The binder covered a patch of a cupin from Cyanophyceae where a helical face, bearing aromatic and charged side chains, met neighbouring loops. The structures and binding effects described here were all computed, and none was measured.

Target sequence: MHHNWLVTDDGQYRPFGHPHSLEPGQYYRLYRFLTDVEDILATFHDDISRIEAITPLVRKLLSSSYWLKTTALTPDPEKGWASRDLYQEHEFPLTLQMVTWLPGPEIAPKTYDTWGILALVSGQMRHELGGPSLGVDPPQPEPFTQDLILNPGDVIAFTHHTRHRRITLGETPTVALALYGAPHLRP

Starting binder, an 88-residue minibinder: MSFEELLELTRELFRQVAERVLGLEGVSEEEAKKVADRKISIVIEEVFEKMEEMGVSEEQGLEVRRLIRKLRLEIAQRIREKYARERR

In silico complex, binder last:
Amino acid sequence: MHHNWLVTDDGQYRPFGHPHSLEPGQYYRLYRFLTDVEDILATFHDDISRIEAITPLVRKLLSSSYWLKTTALTPDPEKGWASRDLYQEHEFPLTLQMVTWLPGPEIAPKTYDTWGILALVSGQMRHELGGPSLGVDPPQPEPFTQDLILNPGDVIAFTHHTRHRRITLGETPTVALALYGAPHLRP
Amino acid sequence: MSFEELLELTRELFRQVAERVLGLEGVSEEEAKKVADRKISIVIEEVFEKMEEMGVSEEQGLEVRRLIRKLRLEIAQRIREKYARERR
Repeated sequence: MHHNWLVTDDGQYRPFGHPHSLEPGQYYRLYRFLTDVEDILATFHDDISRIEAITPLVRKLLSSSYWLKTTALTPDPEKGWASRDLYQEHEFPLTLQMVTWLPGPEIAPKTYDTWGILALVSGQMRHELGGPSLGVDPPQPEPFTQDLILNPGDVIAFTHHTRHRRITLGETPTVALALYGAPHLRP
Repeated sequence: MSFEELLELTRELFRQVAERVLGLEGVSEEEAKKVADRKISIVIEEVFEKMEEMGVSEEQGLEVRRLIRKLRLEIAQRIREKYARERR
């Protein structure tokens, strides 16, 4: 069973959506995906509605476009990750990329000023979610209060300002498709 | 049809949309934009149907996508300019 997880800025994981039967052999290419996503963005303006409508399309794209897995880059060992943009154009409002992480934790937590969808293609990842500020004295860095293990075929999506960290497990790289609601973002 | 013929068809369909929308009389800028969006959606579906029939490559599909986005933006700008002139 492949899981969809939604993370909100209140520091909680929630399952969303339900399994859909994907019809074998359907023609669904990147140009159609991008157009469908833009239509959704024009229809829905809140993160959660956008994520719920787009996630099935991400799954459809991956099932119809196996070659995307082979476009992943090998990261520089010192950097620990690499990404390849799958689509770029002037004034395009999104980032769509294939990302590879080498084993181990990210150096720093991530927070984006936008929503995102991450679909694992290969490898295994522990996703850690930062909680709200705890208001302790003296101030401490916010702890990561929850985590999940993501396997190939799993999706994790997040709303604006979610603080998280990703840890590639095992000895093989993790590869994912990433879609962010703003241009020019890094994994 | 050839890929070059597809690009030419796409430009022609968008030119026809621009002609019809910019020629509208007695409608607001907002209504003109709605008419443009509806007509553009129809054109996009026609173009994508031809692309599927032709079996275009991923790169060819993205090239058409970039052209479509450029042409949509050009129509939107021309609508804004027309209605800015008419408000004066």

The binder's second and third helices faced the target. Each design was made from, and compared with, the best one so far, called the working design.

The first design, p.Glu45Met, lowered predicted affinity. Glu45, on the binder's second helix, had formed a salt bridge with target Arg32. Methionine made no lasting contact, which suggested that the charge pairing mattered.

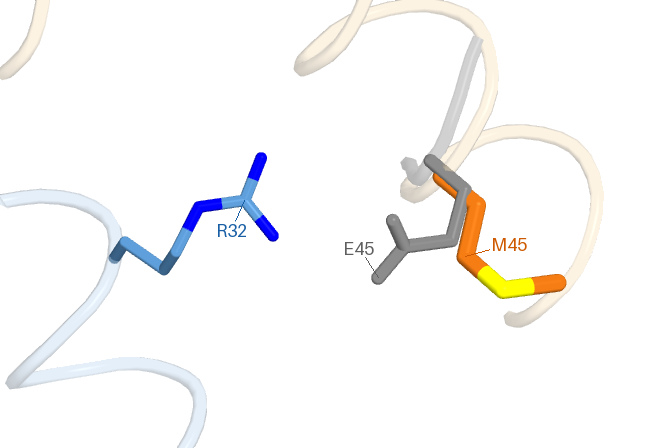
Mutation p.Glu45Met beside target Arg32, with the old side chain gray, the new one orange and the target's residues blue. In every panel, a dashed line is a polar contact in that particular model; only those that persist from model to model count as bonds in the text.

With p.Glu52Val and p.Arg69Ile together, predicted binding was roughly preserved. On the second helix, valine lay against target Tyr27 as glutamate had. On the third, isoleucine gave up Arg69's salt bridges to target Glu38 and Glu89, but binder Arg72 picked up Glu38, perhaps compensating. Neither mutation was kept.

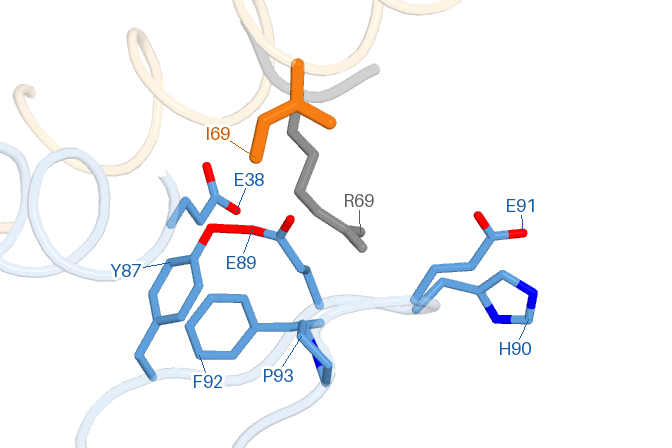
Mutation p.Arg69Ile near target Glu38, Glu89, His90 and Glu91.

When introduced together, p.Phe48Tyr and p.Arg66Ala improved predicted binding. Tyrosine, on the second helix, kept phenylalanine's packing against target Tyr31, Arg32 and Thr35 and added a hydrogen bond to Thr35. Alanine, on the third, gave up contacts with target Tyr87 and the Gln88 backbone. The new hydrogen bond was a plausible benefit, but neither mutation was tried alone. Both entered the working design.

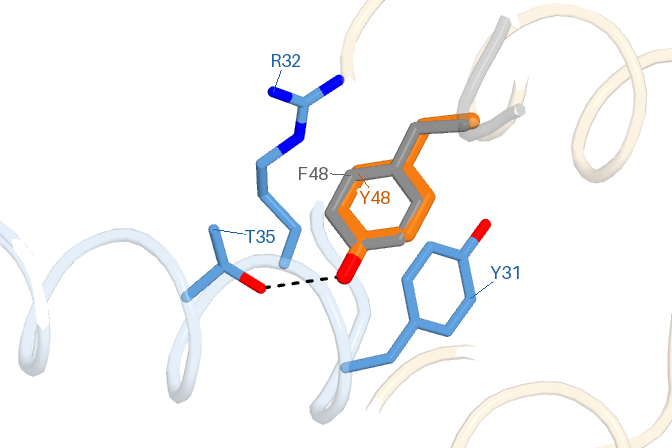
Mutation p.Phe48Tyr with target Tyr31, Arg32 and Thr35.

Next came p.Glu58Trp with p.Arg69Val, giving a binder predicted to be far looser than the working design. Tryptophan, early in the third helix, spread over target Trp67, Leu68, Thr70 and Arg84 but lost Glu58's salt bridge to Arg29. Valine made no lasting contact, and the binder shifted. The added packing apparently could not offset the lost charge pairs.

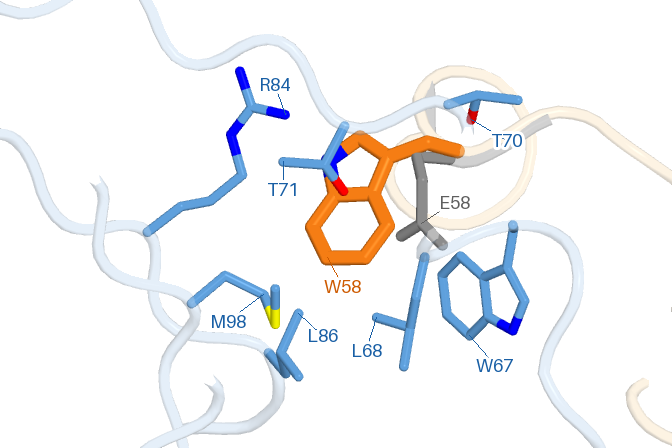
Mutation p.Glu58Trp near target Trp67, Leu68, Thr70 and Arg84, with the old binder laid onto the new pose.

The p.Arg69His variant was predicted to bind worse. Histidine hydrogen-bonded to target Glu89 and the His90 backbone, but lost arginine's salt bridge to Glu38 and its packing on Phe92. A shorter, mostly neutral side chain seemed a poor substitute in this acidic area.

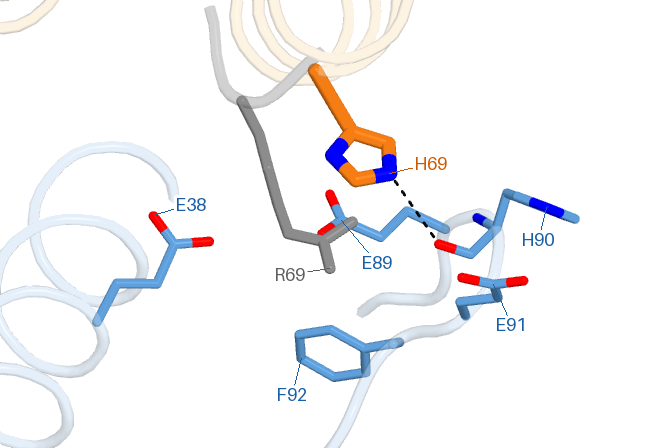
Mutation p.Arg69His among target Glu38, Glu89, His90 and Phe92.

Combining p.Tyr48Phe with p.Glu58Pro sharply lowered predicted affinity. Phenylalanine lost contact with target Thr35, while proline only grazed Arg29 and no longer lay against Trp67. Proline may also have disturbed the third helix, though the two mutations' effects could not be separated.

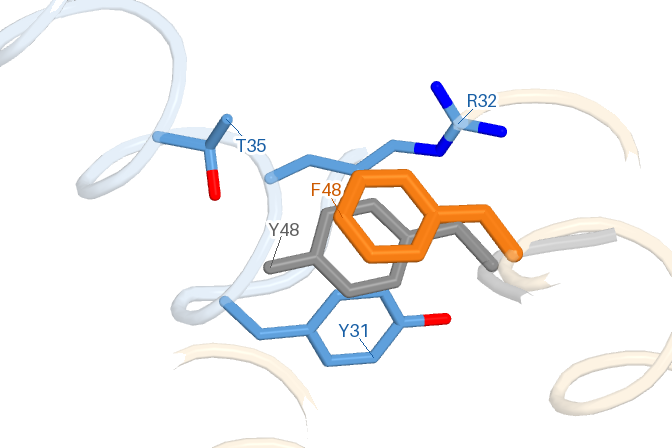
Mutation p.Tyr48Phe with target Tyr31, Arg32 and Thr35.

In the p.Glu45Asp and p.Met51Gln double mutant, predicted binding was diminished. Aspartate still paired with target Arg32, and glutamine, further along the second helix, still lay against Tyr31, so the contacts did not explain the loss. A polar amide may have suited that ring less than methionine did.

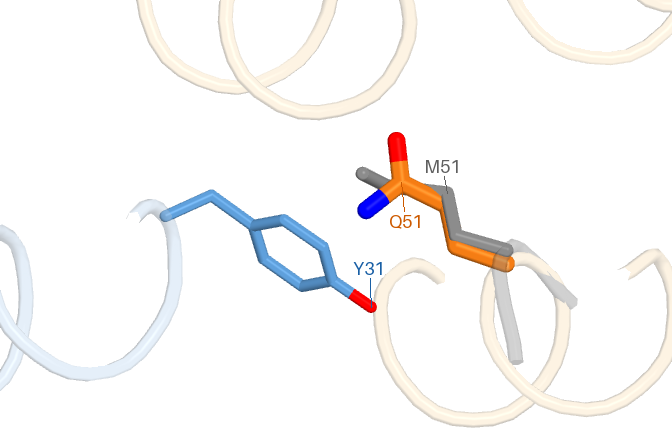
Mutation p.Met51Gln beside target Tyr31.

Introduced together on the third helix, p.Arg65His and p.Arg72Ile impaired predicted binding. Histidine hydrogen-bonded to target Glu38 and Tyr87, but lost Arg65's packing on Tyr31 and its salt bridges to Glu38 and Glu89. Isoleucine lost Arg72's pairing with Glu38 and Asp39. Removing both charges may have left this acidic patch poorly matched.

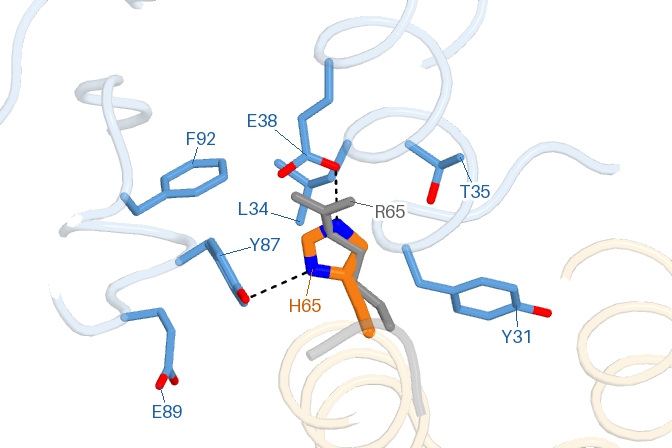
Mutation p.Arg65His among target Tyr31, Leu34, Glu38, Tyr87 and Glu89.

The next design carried p.Met51Ala and was modelled as a looser binder. Alanine hardly reached target Tyr31, and binder Glu58 and Arg69 also lost contacts. Methionine's long, nonpolar side chain probably helped seat the binder against that ring.

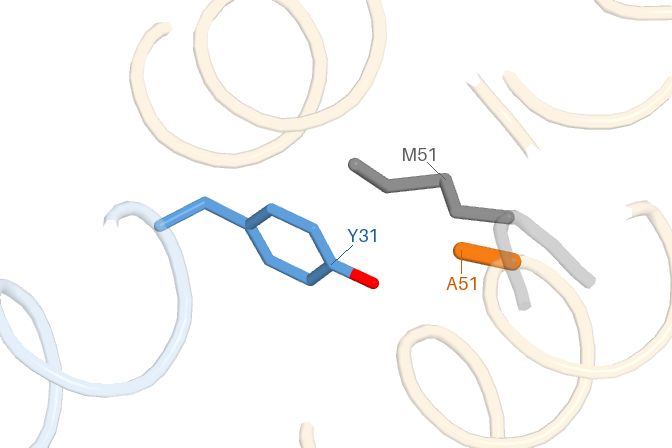
Mutation p.Met51Ala beside target Tyr31.

The p.Arg69Asn variant was expected to bind worse. Asparagine hydrogen-bonded to target Glu89 but gave up Glu38, Phe92 and the backbone of His90 and Glu91. As with histidine, polarity alone did not seem to replace arginine's reach and charge.

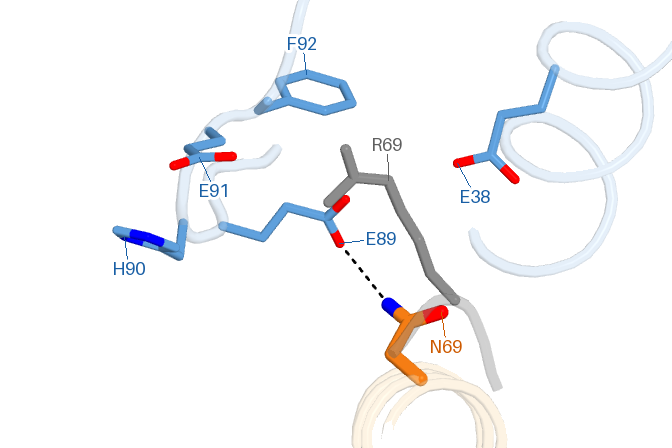
Mutation p.Arg69Asn near target Glu38, Glu89, His90 and Glu91.

Pairing p.Glu45Asp with p.Arg69Thr lowered computed affinity. Aspartate again held target Arg32, whereas threonine only brushed Glu89 in place of arginine's wider network. That made position 69 the likelier cause, although p.Glu45Asp was never tried alone.

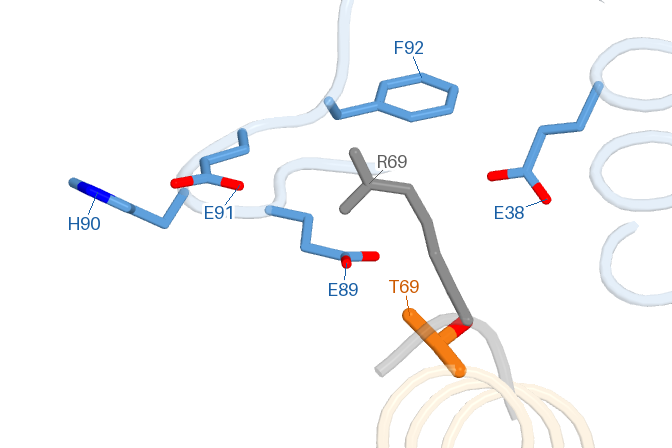
Mutation p.Arg69Thr near target Glu38, Glu89 and Phe92.

With p.Gly61Tyr and p.Leu62Val, both on the third helix, predicted binding was greatly diminished. Gly61 had sat just within reach of target Tyr31, and Leu62 had rested on Leu30 and Tyr87. The variant could not be placed reliably on the target, so its contacts were unknown. Crowding by tyrosine and reduced packing by valine were both possible causes.

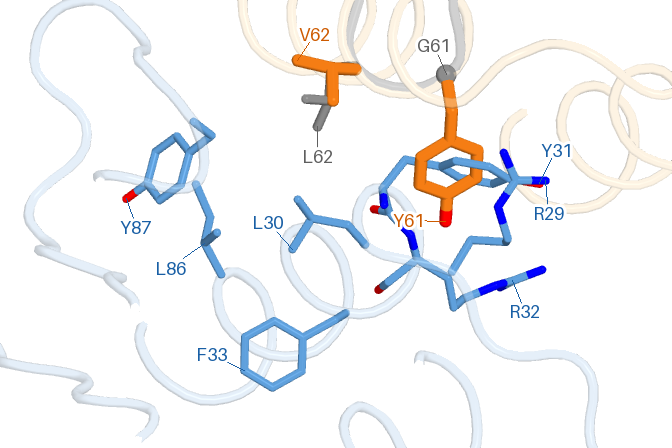
Mutations p.Gly61Tyr and p.Leu62Val near target Leu30, Tyr31 and Tyr87, with the variant laid onto the earlier design's pose.

When introduced into the working design, p.Glu52Asp had little effect on predicted binding. Aspartate stayed against target Tyr27 and added a hydrogen bond to Tyr31 and a salt bridge to Arg32. These contacts brought no clear gain, perhaps because water competed for them, and the mutation was not kept.

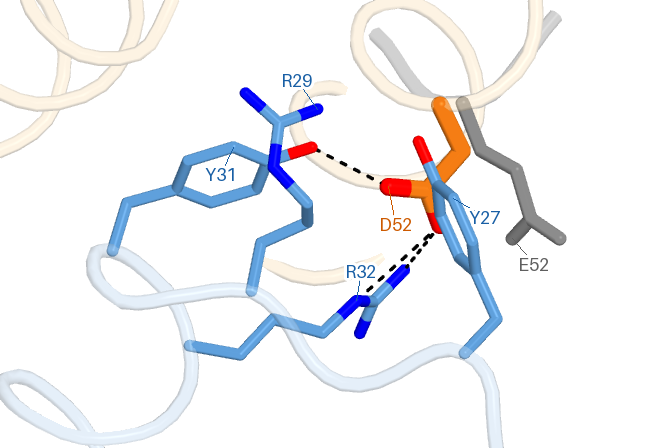
Mutation p.Glu52Asp with target Tyr27, Tyr31 and Arg32.

The design with p.Glu52Leu and p.Arg69Ser was modelled as a much looser binder. Leucine left target Tyr27 and only grazed Tyr31. Serine hydrogen-bonded to Glu38 but lost arginine's salt bridge and its hold on the loop from His90 to Phe92. Both changes may have contributed.

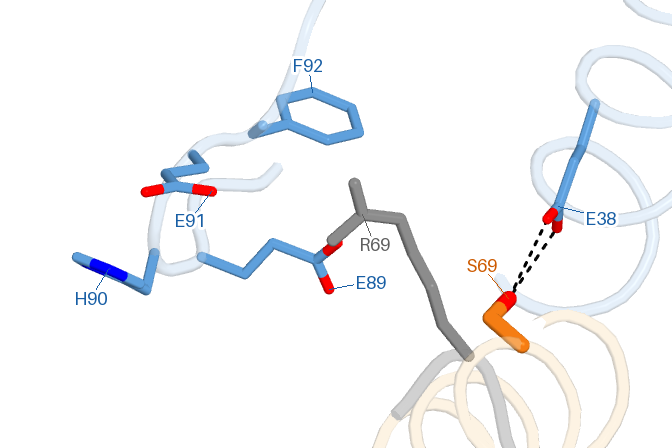
Mutation p.Arg69Ser near target Glu38, His90, Glu91 and Phe92.

The p.Gly61Val and p.Arg72Lys variant was predicted to bind worse. Valine pressed against target Tyr31, and lysine kept the salt bridge to Asp39 but not Glu38. The binder shifted, gaining polar contacts with target Arg29 and Arg32 while its Tyr48 lost packing on Thr35 and its Glu52 left Tyr27. Bulk at position 61 may have forced the move.

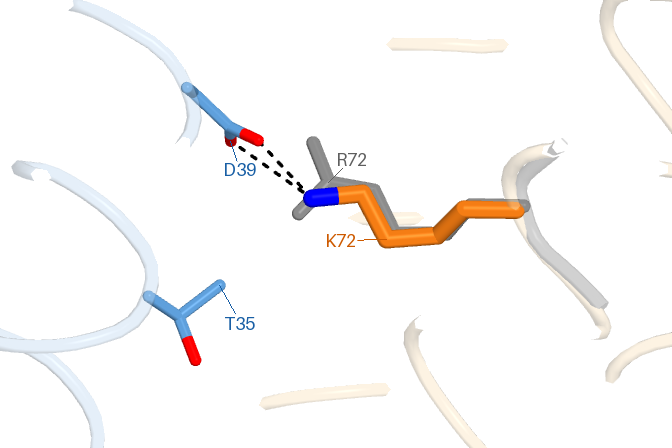
Mutation p.Arg72Lys near target Thr35 and Asp39, with the old binder laid onto the new pose.

On the second helix, p.Ile44Asn greatly lowered predicted affinity. Isoleucine had only brushed target Thr35, and asparagine made no lasting contact, too small a change to explain the drop. Binder Val56, Arg69 and Arg72 also lost contacts, so Ile44 may have supported the binder's own helical packing.

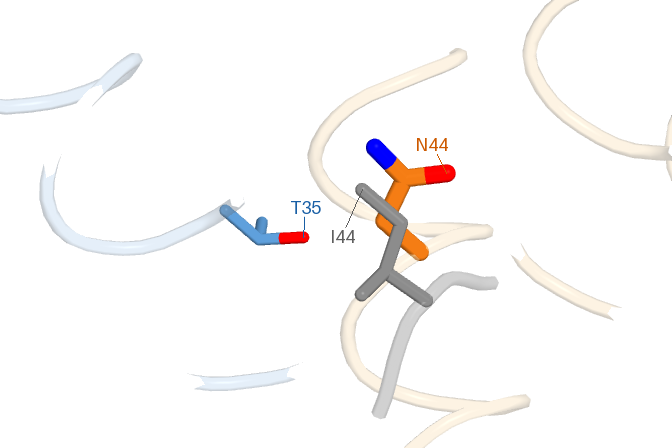
Mutation p.Ile44Asn beside target Thr35.

In the p.Arg65Tyr mutant, predicted binding was enhanced. Tyrosine kept arginine's packing on target Tyr31 and Leu34, extended it to Glu38, Tyr87 and Phe92, and hydrogen-bonded to Glu38. Filling this largely aromatic site apparently outweighed losing Arg65's salt bridges and Arg69's hydrogen bonds to the target backbone. The mutation joined the working design.

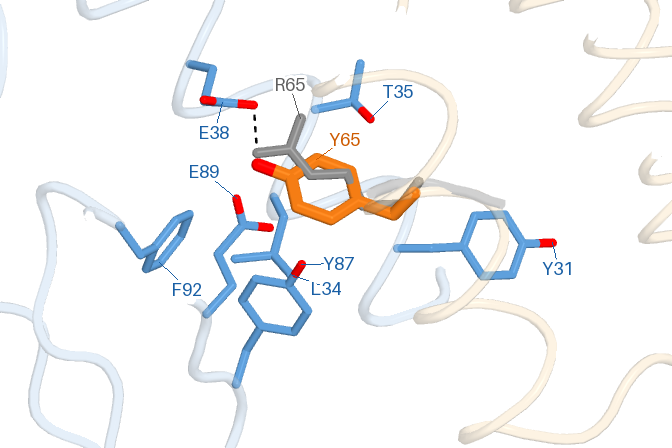
Mutation p.Arg65Tyr among target Tyr31, Leu34, Glu38, Tyr87 and Phe92.

Introduced into the loop before the third helix, p.Ser57Ala left predicted binding about the same. Ser57 had made a backbone hydrogen bond with target Arg29, which alanine only grazed. That bond seemed dispensable, perhaps because neighbouring Val56 also held Arg29. The mutation was not kept.

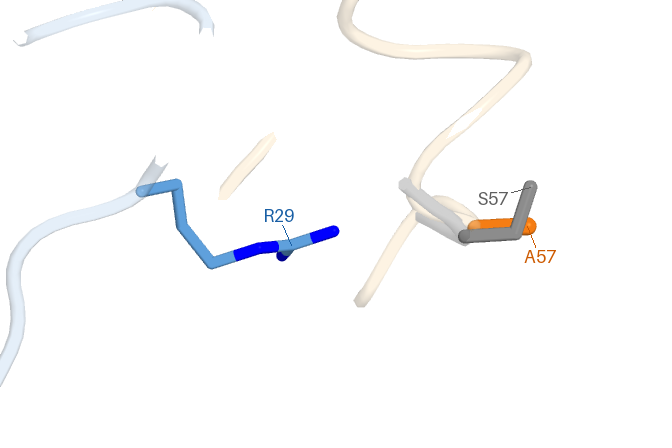
Mutation p.Ser57Ala beside target Arg29.

The best design overall carried p.Phe48Tyr, p.Arg65Tyr and p.Arg66Ala. It was predicted to bind far better than the starting binder, with a confidently modelled interface.

Final sequence: MSFEELLELTRELFRQVAERVLGLEGVSEEEAKKVADRKISIVIEEVYEKMEEMGVSEEQGLEVYALIRKLRLEIAQRIREKYARERR

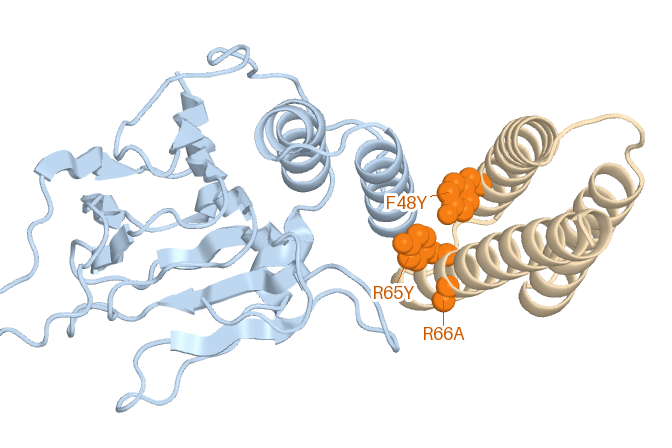
The whole final complex, with the target pale blue, the binder pale orange and side chains that differ from the start as orange spheres.

The predictions favored tyrosines that both packed and hydrogen-bonded: at binder position 65 against target Tyr31, Leu34, Glu38, Tyr87 and Phe92, and, less certainly, at 48 against Tyr31 and Thr35. Nonpolar Ile44, Met51 and Leu62 appeared to support them. Around this core, the favored designs matched the target's charges, with Glu45 facing Arg32, Glu58 facing Arg29, Arg69 facing Glu38 and Glu89, and Arg72 facing Asp39. Positions 52 and 57 tolerated modest changes, and 66 did not need arginine.

The predictions weighed against losing the acid at 45, making 44 polar, shortening 51, and replacing Arg69, which was tolerated only in an early double mutant. Bulk at 61, tryptophan or proline at 58, and substitutions at 62 or 72 also looked best avoided, although each was tried only alongside another mutation.